The binder covers a surface of the head vertex assembly chaperone formed by one face of a helix and the strand and loop segments nearby. Aromatic and aliphatic side chains make up much of this patch, with charged groups around them. The binder is a helical miniprotein of 68 residues. Every structure here is predicted, and every verdict on binding is inferred from those models rather than measured.

Target sequence: MVMKSSEIHKKITEKREALIQNALNFVYEYLLKKTNDYNVTVSIPNEIIPSEIRSELVERLVKDGYGVSWSKSNDMYSSYSRLVVVINE

Starting binder: RSPLEAALEFAREDRDLVAKAVANWMILYGIDSVDELLEEARRNYPEFSEEFKERFFEEVREKYEESQ

Predicted starting complex, target first:
């Protein structure tokens, strides 16, 4: 049986969508746990988000009404970037 | 830094949440052994206590098995 190119494309698209949705759920759950009337911001290490879906994650969060930015964390030994997500009023 | 190292450090803030994320990574990437991940963490990230790593990956296993 021959698997067609369109079937492989469909499976790749479905896996990428699942990765994006799992990342969104992670962000939403973290927001629900950490934000309140007074703290509207969370910060997530960039490395915990699969690199192949980071751009799409940001686009979806912005479309959903969140503020999204990057911050750098520098210390003497390393440099990290963090995804900053803000609940807009 | 590696995704696993970042996950371990972030798990200090919310172990339950991060364990869910790692379990989902295992499912989506076809990783079927929590013990392999724990061994990698023991080998590569000795700066985390062995008790912390064992507790974290036990929660990962629980969440992974709930999803199967």
């Amino acid at each position: 049986m021959v698997m067609k190119s369109s079937e492989i494309h469909k499976k790749i698209t479905e896996k990428r969508e699942a990765l994006i949705q799992n990342a969104l759920n992670f962000v939403y759950e973290y927001l629900l746990k950490k934000t309140n009337d007074y703290n509207v911001t969370v910060s997530i290490p960039n490395e915990i988000i699969p690199s192949e879906i980071r751009s799409e994650l940001v686009e979806r969060l912005v479309k959903d009404g969140y503020g999204v930015s990057w911050s750098k964390s520098n210390d003497m030994y390393s440099s990290y970037s963090r995804l900053v997500v803000v609940i807009n009023e | 830094r590696s995704p696993l190292e970042a996950a371990l450090e972030f798990a200090r803030e919310d172990r339950d949440l991060v364990a869910k994320a790692v379990a989902n990574w295992m499912i989506l990437y076809g990783i079927d052994s929590v013990d392999e991940l724990l061994e990698e963490a023991r080998r590569n990230y000795p700066e985390f206590s062995e008790e912390f790593k064992e507790r974290f990956f036990e929660e990962v296993r629980e969440k992974y098995e709930e999803s199967q």

At the outset, binder Phe10 and Leu17 rest against target Phe26 and Tyr30, while binder Leu28 and Tyr29 cover the area around target Leu19. Salt bridges reach target Glu29, Lys33 and Glu47. Each variant is built from, and compared with, the best design so far, called the template. All replacements are in the binder.

## Positions 16, 20 and 25

Serine in place of both Asp16 and Lys20, with arginine in place of Trp25, all in helix 2, gives a poorer predicted binder. The short serines lose the salt bridges to target Lys33 and Glu29. Arg25 trades tryptophan's packing against target Ile48 for a hydrogen bond to its backbone and contact with target Pro50, and binder Asn24 loses its packing against target Asn22. The new contacts apparently fail to repay these losses.

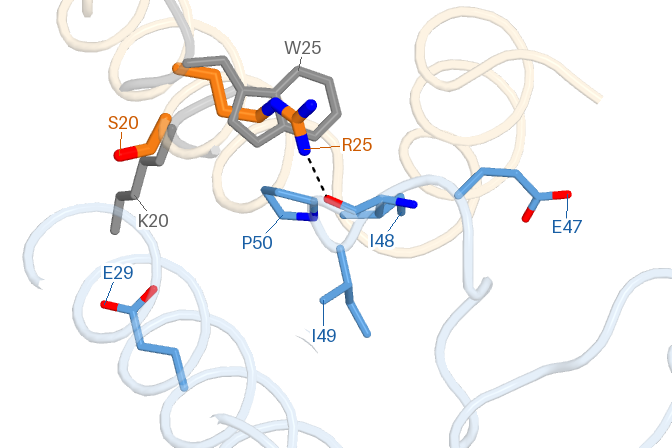
Arginine in place of Trp25 and serine in place of Lys20, with old side chains gray, new ones orange, and target residues, including Glu29, Ile48 and Pro50, blue. Each close-up shows one of several predicted models, with close polar atoms joined by dashes; a bond that most other predictions lack is treated as absent in the text.

## Positions 6 and 29

With proline in place of Ala6 in helix 1 and alanine in place of Tyr29 in helix 2, the variant is a poorer predicted binder. It has no reliable modelled placement. Proline may distort the helix beside target Glu47, and alanine is probably too small to reproduce tyrosine's packing against target Lys15 and Leu19.

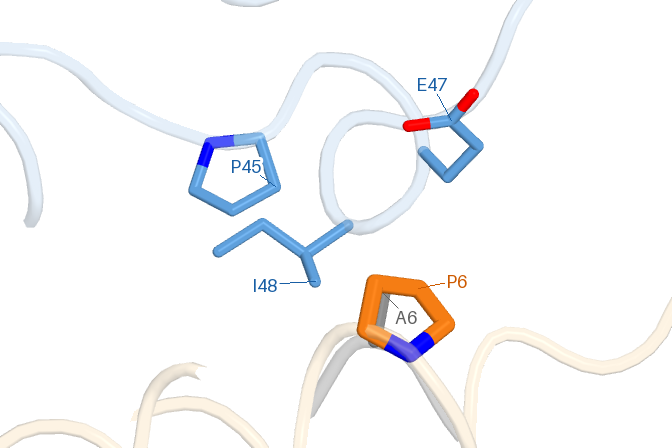
Proline in place of Ala6, near target Pro45, Glu47 and Ile48.

## Positions 1, 13 and 17

Asparagine in place of Arg1, tryptophan in place of Glu13 and aspartate in place of Leu17 make a far poorer predicted binder, whose position on the target is uncertain. In the template, Arg1 pairs with target Glu47, Glu13 hydrogen-bonds to target Tyr30, and Leu17 lies against target Phe26, Glu29 and Tyr30. A carboxylate among those rings, beside another acid, is plausibly costly, though all three replacements may contribute.

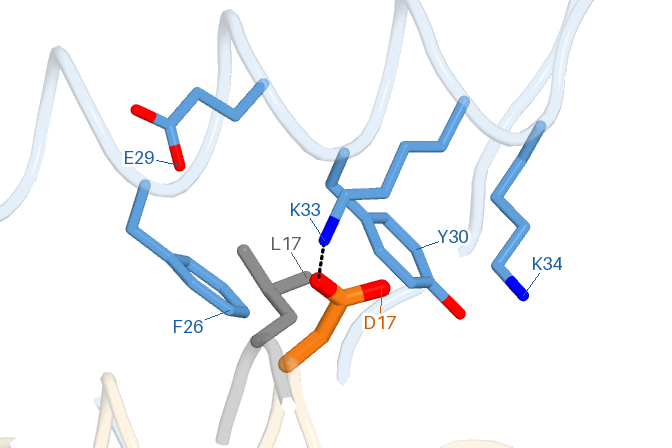
Aspartate in place of Leu17, with target Phe26, Glu29 and Tyr30.

## Positions 20 and 29

This variant carries asparagine in place of Lys20 and phenylalanine in place of Tyr29, and is a poorer predicted binder. The complex is too uncertain to read. Chemically, it lacks both the charge that pairs with target Glu29 and the hydroxyl suited to bonding with target Glu52.

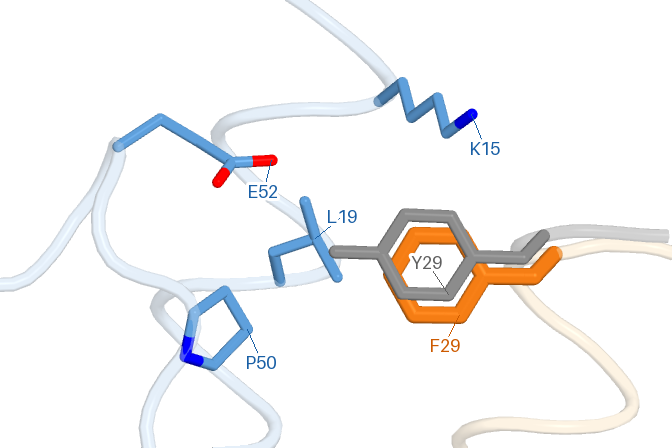
Phenylalanine in place of Tyr29, near target Lys15, Leu19 and Glu52.

## Positions 1, 17 and 20

Putting phenylalanine in place of Arg1, methionine in place of Leu17 and serine in place of Lys20 yields a poorer predicted binder. No dependable arrangement emerges. Methionine keeps position 17 nonpolar, but the positive side chains facing target Glu47 and Glu29 are both gone, which may loosen the fit.

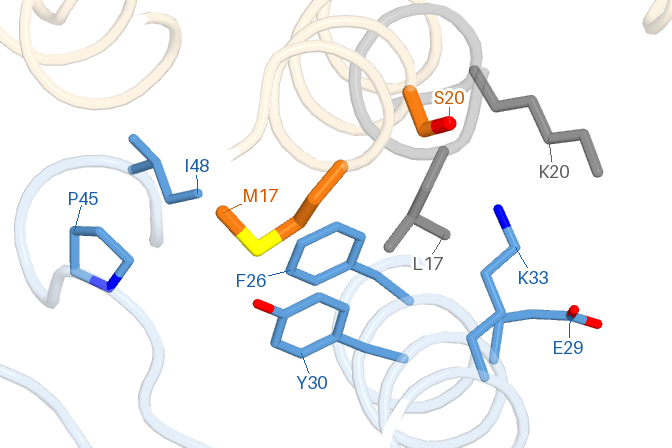
Methionine in place of Leu17 and serine in place of Lys20, with target Phe26, Glu29 and Tyr30.

## Position 16

Glutamate in place of Asp16, early in helix 2, leaves predicted binding about the same. The salt bridge to target Lys33 disappears, so it seems dispensable, perhaps because binder Asp14 also pairs with that lysine. The starting design remains the template.

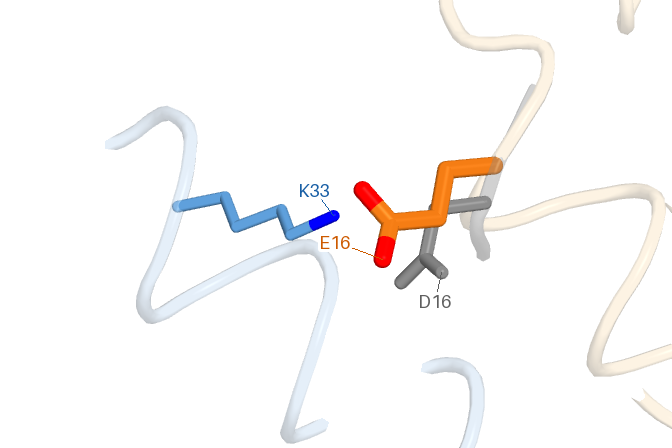
Glutamate in place of Asp16, with target Lys33.

## Positions 29 and 46

Phenylalanine in place of Tyr29, together with serine in place of Pro46, gives a comparable predicted binder and is not adopted. The ring still lies against target Lys15 and Leu19, without the hydrogen bond to target Glu52, while loop position 46 has no lasting target contact either way. This suggests that the ring matters more than its hydroxyl.

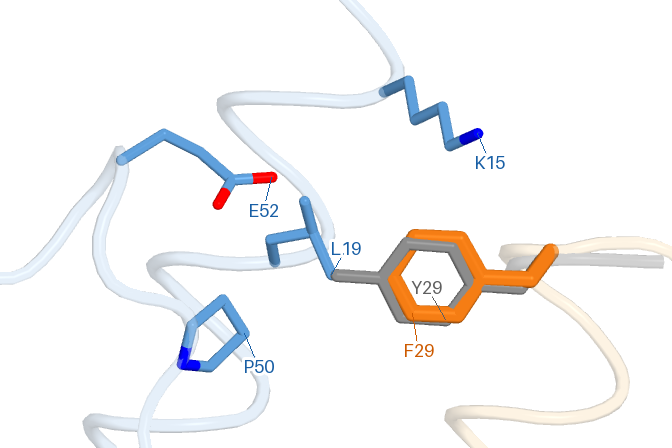
Phenylalanine in place of Tyr29, with target Lys15, Leu19, Pro50 and Glu52.

## Positions 10, 17 and 18

With methionine in place of Phe10, phenylalanine in place of Leu17 and alanine in place of Val18, the result is a poorer predicted binder that cannot be placed with confidence. The template's Phe10 nestles among target Phe26, Tyr30, Pro45 and Ile48, Leu17 shares the two rings, and Val18 only grazes target Phe26. Redistributing bulk here may spoil the match in shape, even though everything stays hydrophobic.

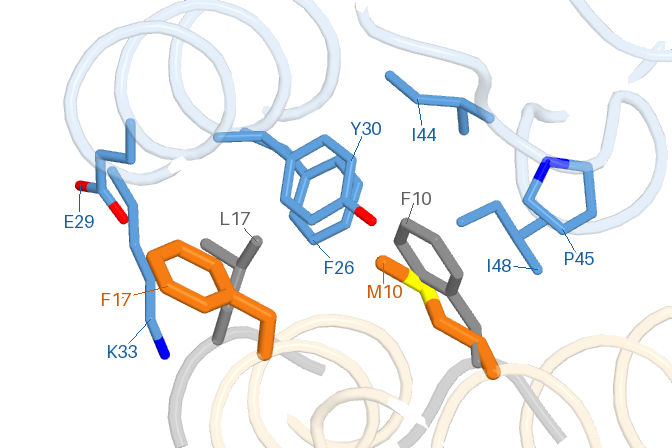
Methionine in place of Phe10 and phenylalanine in place of Leu17, near target Phe26, Tyr30 and Ile48.

## Positions 1, 20 and 29

Alanine in place of Arg1 and leucine in place of both Lys20 and Tyr29 produce a far poorer predicted binder. Its contacts cannot be read reliably. The likely cost is the combined loss of the salt bridges to target Glu47 and Glu29 and the ring covering target Leu19.

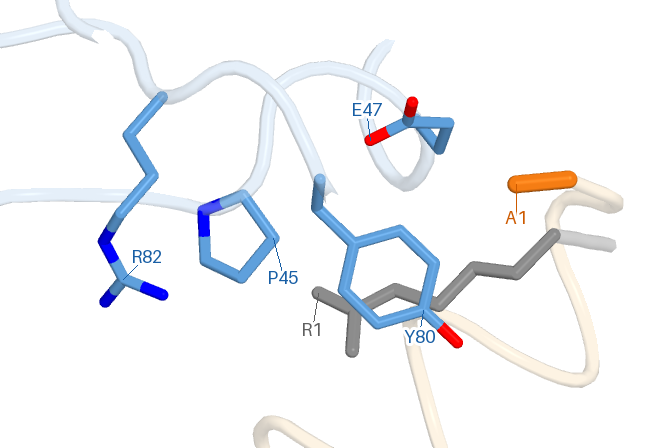
Alanine in place of Arg1, with target Glu47, Tyr80 and Arg82.

## Positions 1 and 29

A variant with isoleucine in place of Arg1 and phenylalanine in place of Tyr29 is a poorer predicted binder, with no settled position on the target. Since Phe29 is tolerated alongside Ser46, suspicion falls on the N-terminus. There, arginine rests against target Tyr80 and offers target Glu47 a charged side chain, which isoleucine cannot.

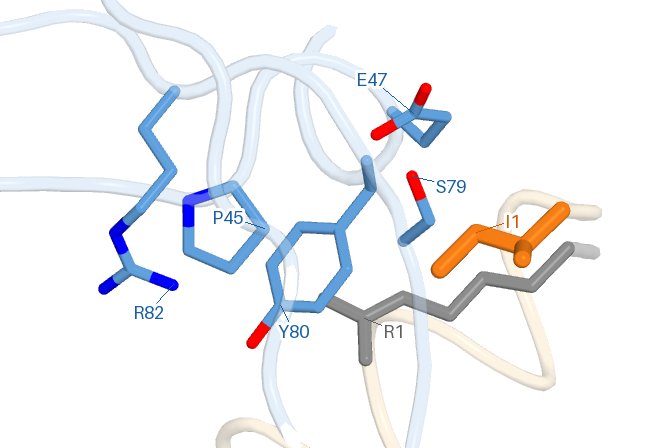
Isoleucine in place of Arg1, near target Glu47, Tyr80 and Arg82.

## Positions 16, 25 and 55

Glutamate in place of Asp16, leucine in place of Trp25 and glutamate in place of Arg55 make a better predicted binder, which becomes the template. Where tryptophan leans on target Ile48, leucine only brushes target Leu19, Asn22, Ile48 and Pro50. Glu16 gives up the bridge to target Lys33, and position 55, in helix 4, has no persistent target contact. The contacts do not explain the gain. Glu16 alone makes little difference, but the other two replacements cannot be told apart.

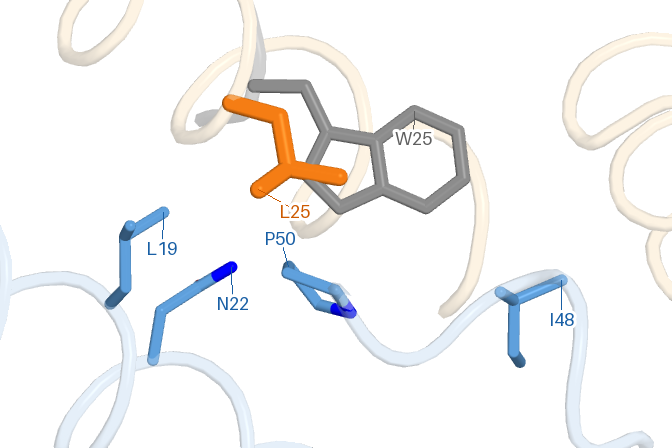
Leucine in place of Trp25, with target Leu19, Asn22, Ile48 and Pro50.

## Position 20

On its own, asparagine in place of Lys20 gives a poorer predicted binder. The salt bridge to target Glu29 gives way to glancing contact with that residue and target Phe26. This isolated replacement supports a need for a long, positive side chain here.

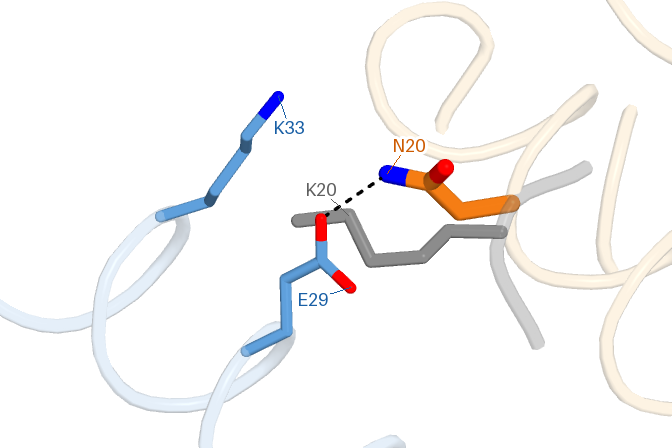
Asparagine in place of Lys20, near target Glu29 and Lys33, with the old binder overlaid on the new pose.

## Positions 1, 24 and 29

With asparagine in place of Arg1 and glutamate in place of both Asn24 and Tyr29, the variant is a far poorer predicted binder. Its placement is doubtful. It removes the partner of target Glu47, alters a residue that hydrogen-bonds to target Asn22, and may bring a repelling negative charge toward target Glu52.

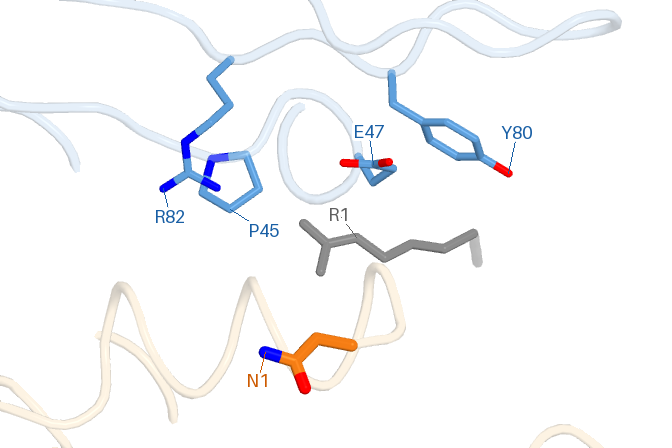
Asparagine in place of Arg1, near target Glu47 and Tyr80, with the variant overlaid on the template's pose.

## Positions 21 and 27

Asparagine in place of Ala21 and serine in place of Ile27, both in helix 2, yield a far better predicted binder. Asn21 keeps alanine's contact with target Phe26 and adds a hydrogen bond to target Asn22, a natural partner for an amide. Position 27 makes no regular target contact before or after. The new bond is an appealing explanation, but neither replacement is tested alone. Both enter the template.

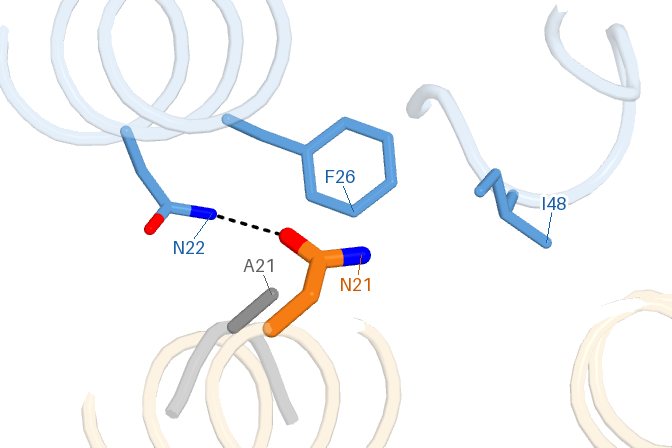
Asparagine in place of Ala21, with target Asn22, Phe26 and Ile48.

## Position 10

Tyrosine in place of Phe10, in helix 1, makes a far poorer predicted binder. The ring retains its neighbours and even gains hydrogen bonds to target Tyr30 and the backbone of target Ser43, so the contacts do not account for the drop. Possibly, burying a hydroxyl in this largely nonpolar site costs more than the bonds return.

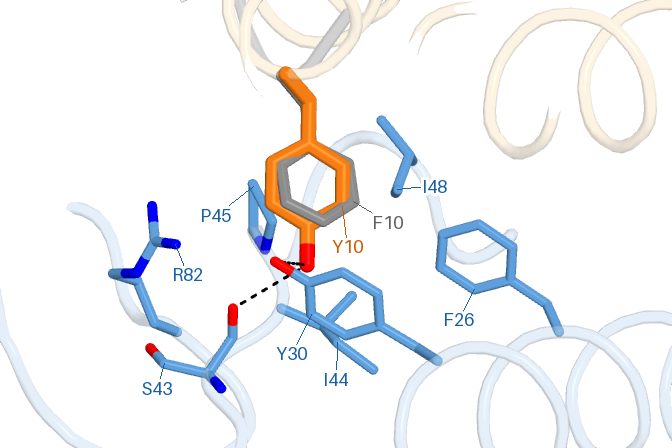
Tyrosine in place of Phe10, among target Phe26, Tyr30, Ser43, Pro45 and Ile48.

## Position 13

With aspartate in place of Glu13, at the end of helix 1, predicted binding is essentially unchanged. The shorter acid keeps the hydrogen bond to target Tyr30 and adds a salt bridge to target Lys34, perhaps worth little in competition with water. The template keeps Glu13.

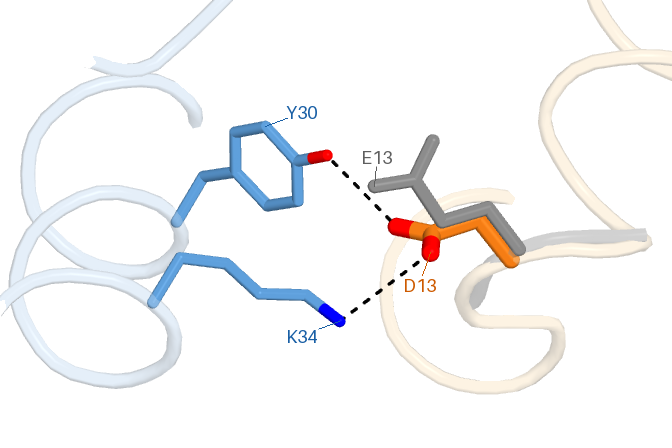
Aspartate in place of Glu13, with target Tyr30 and Lys34.

## Position 18

Alanine in place of Val18, in helix 2, gives a better predicted binder and is carried forward. Neither side chain holds a target contact in this template. Elsewhere, however, binder Phe10 now reaches target Ile44, and binder Glu13 forms a salt bridge with target Arg82. The smaller residue may let helix 1 settle differently against the target.

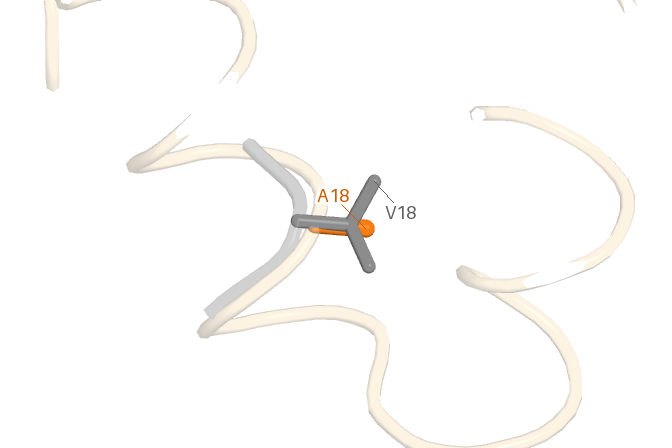
Alanine in place of Val18, with no target residue near enough to draw.

## Positions 1, 10 and 20

Methionine in place of Arg1, glutamate in place of Phe10 and arginine in place of Lys20 result in a far poorer predicted binder. It sits differently on the target, and none of the three positions keeps a stable contact. A charge at the hydrophobic centre is a likely cause, so the variant says little about Arg20 itself.

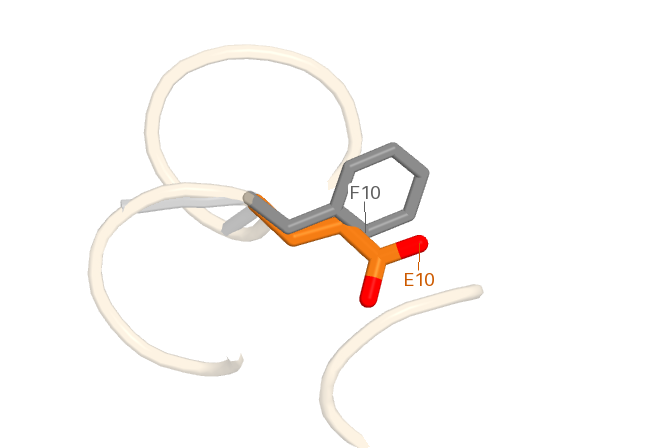
Glutamate in place of Phe10, with the old binder overlaid on the new pose and no target residue near enough to draw.

## The design and its target

The best design overall is the template that gains Ala18, and it also carries Glu16, Asn21, Leu25, Ser27 and Glu55. It is a far better predicted binder than the start, with a confidently modelled interface.

Final binder: RSPLEAALEFAREDRELAAKNVANLMSLYGIDSVDELLEEARRNYPEFSEEFKEEFFEEVREKYEESQ

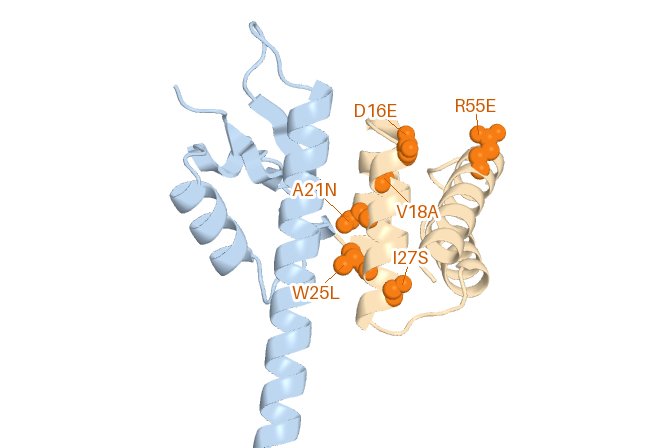
The whole final complex, with the target pale blue, the binder pale orange and side chains that differ from the start as orange spheres.

The predictions favor a closely fitted nonpolar centre, with binder Phe10 and Leu17 against target Phe26 and Tyr30. Along helix 2, they favor the amides of Asn21 and Asn24 facing target Asn22, then Leu28 and an aromatic ring at position 29 over target Leu19. Around this centre, binder Lys20 pairs with target Glu29 and binder Arg1 with target Glu47, while binder Glu9 and Glu13 meet target Arg82 and binder Asp14 meets target Lys33. A small residue at binder position 18 appears to help indirectly.

Support is most direct for Phe10, Ala18 and Lys20; the other preferences rest on combined replacements or contacts alone. The models argue against polar groups at binder position 10, against removing the positive charge at 20 and probably 1, and, more tentatively, against acids at 17 or 29. An extra hydrogen bond or salt bridge does not by itself make a better predicted binder.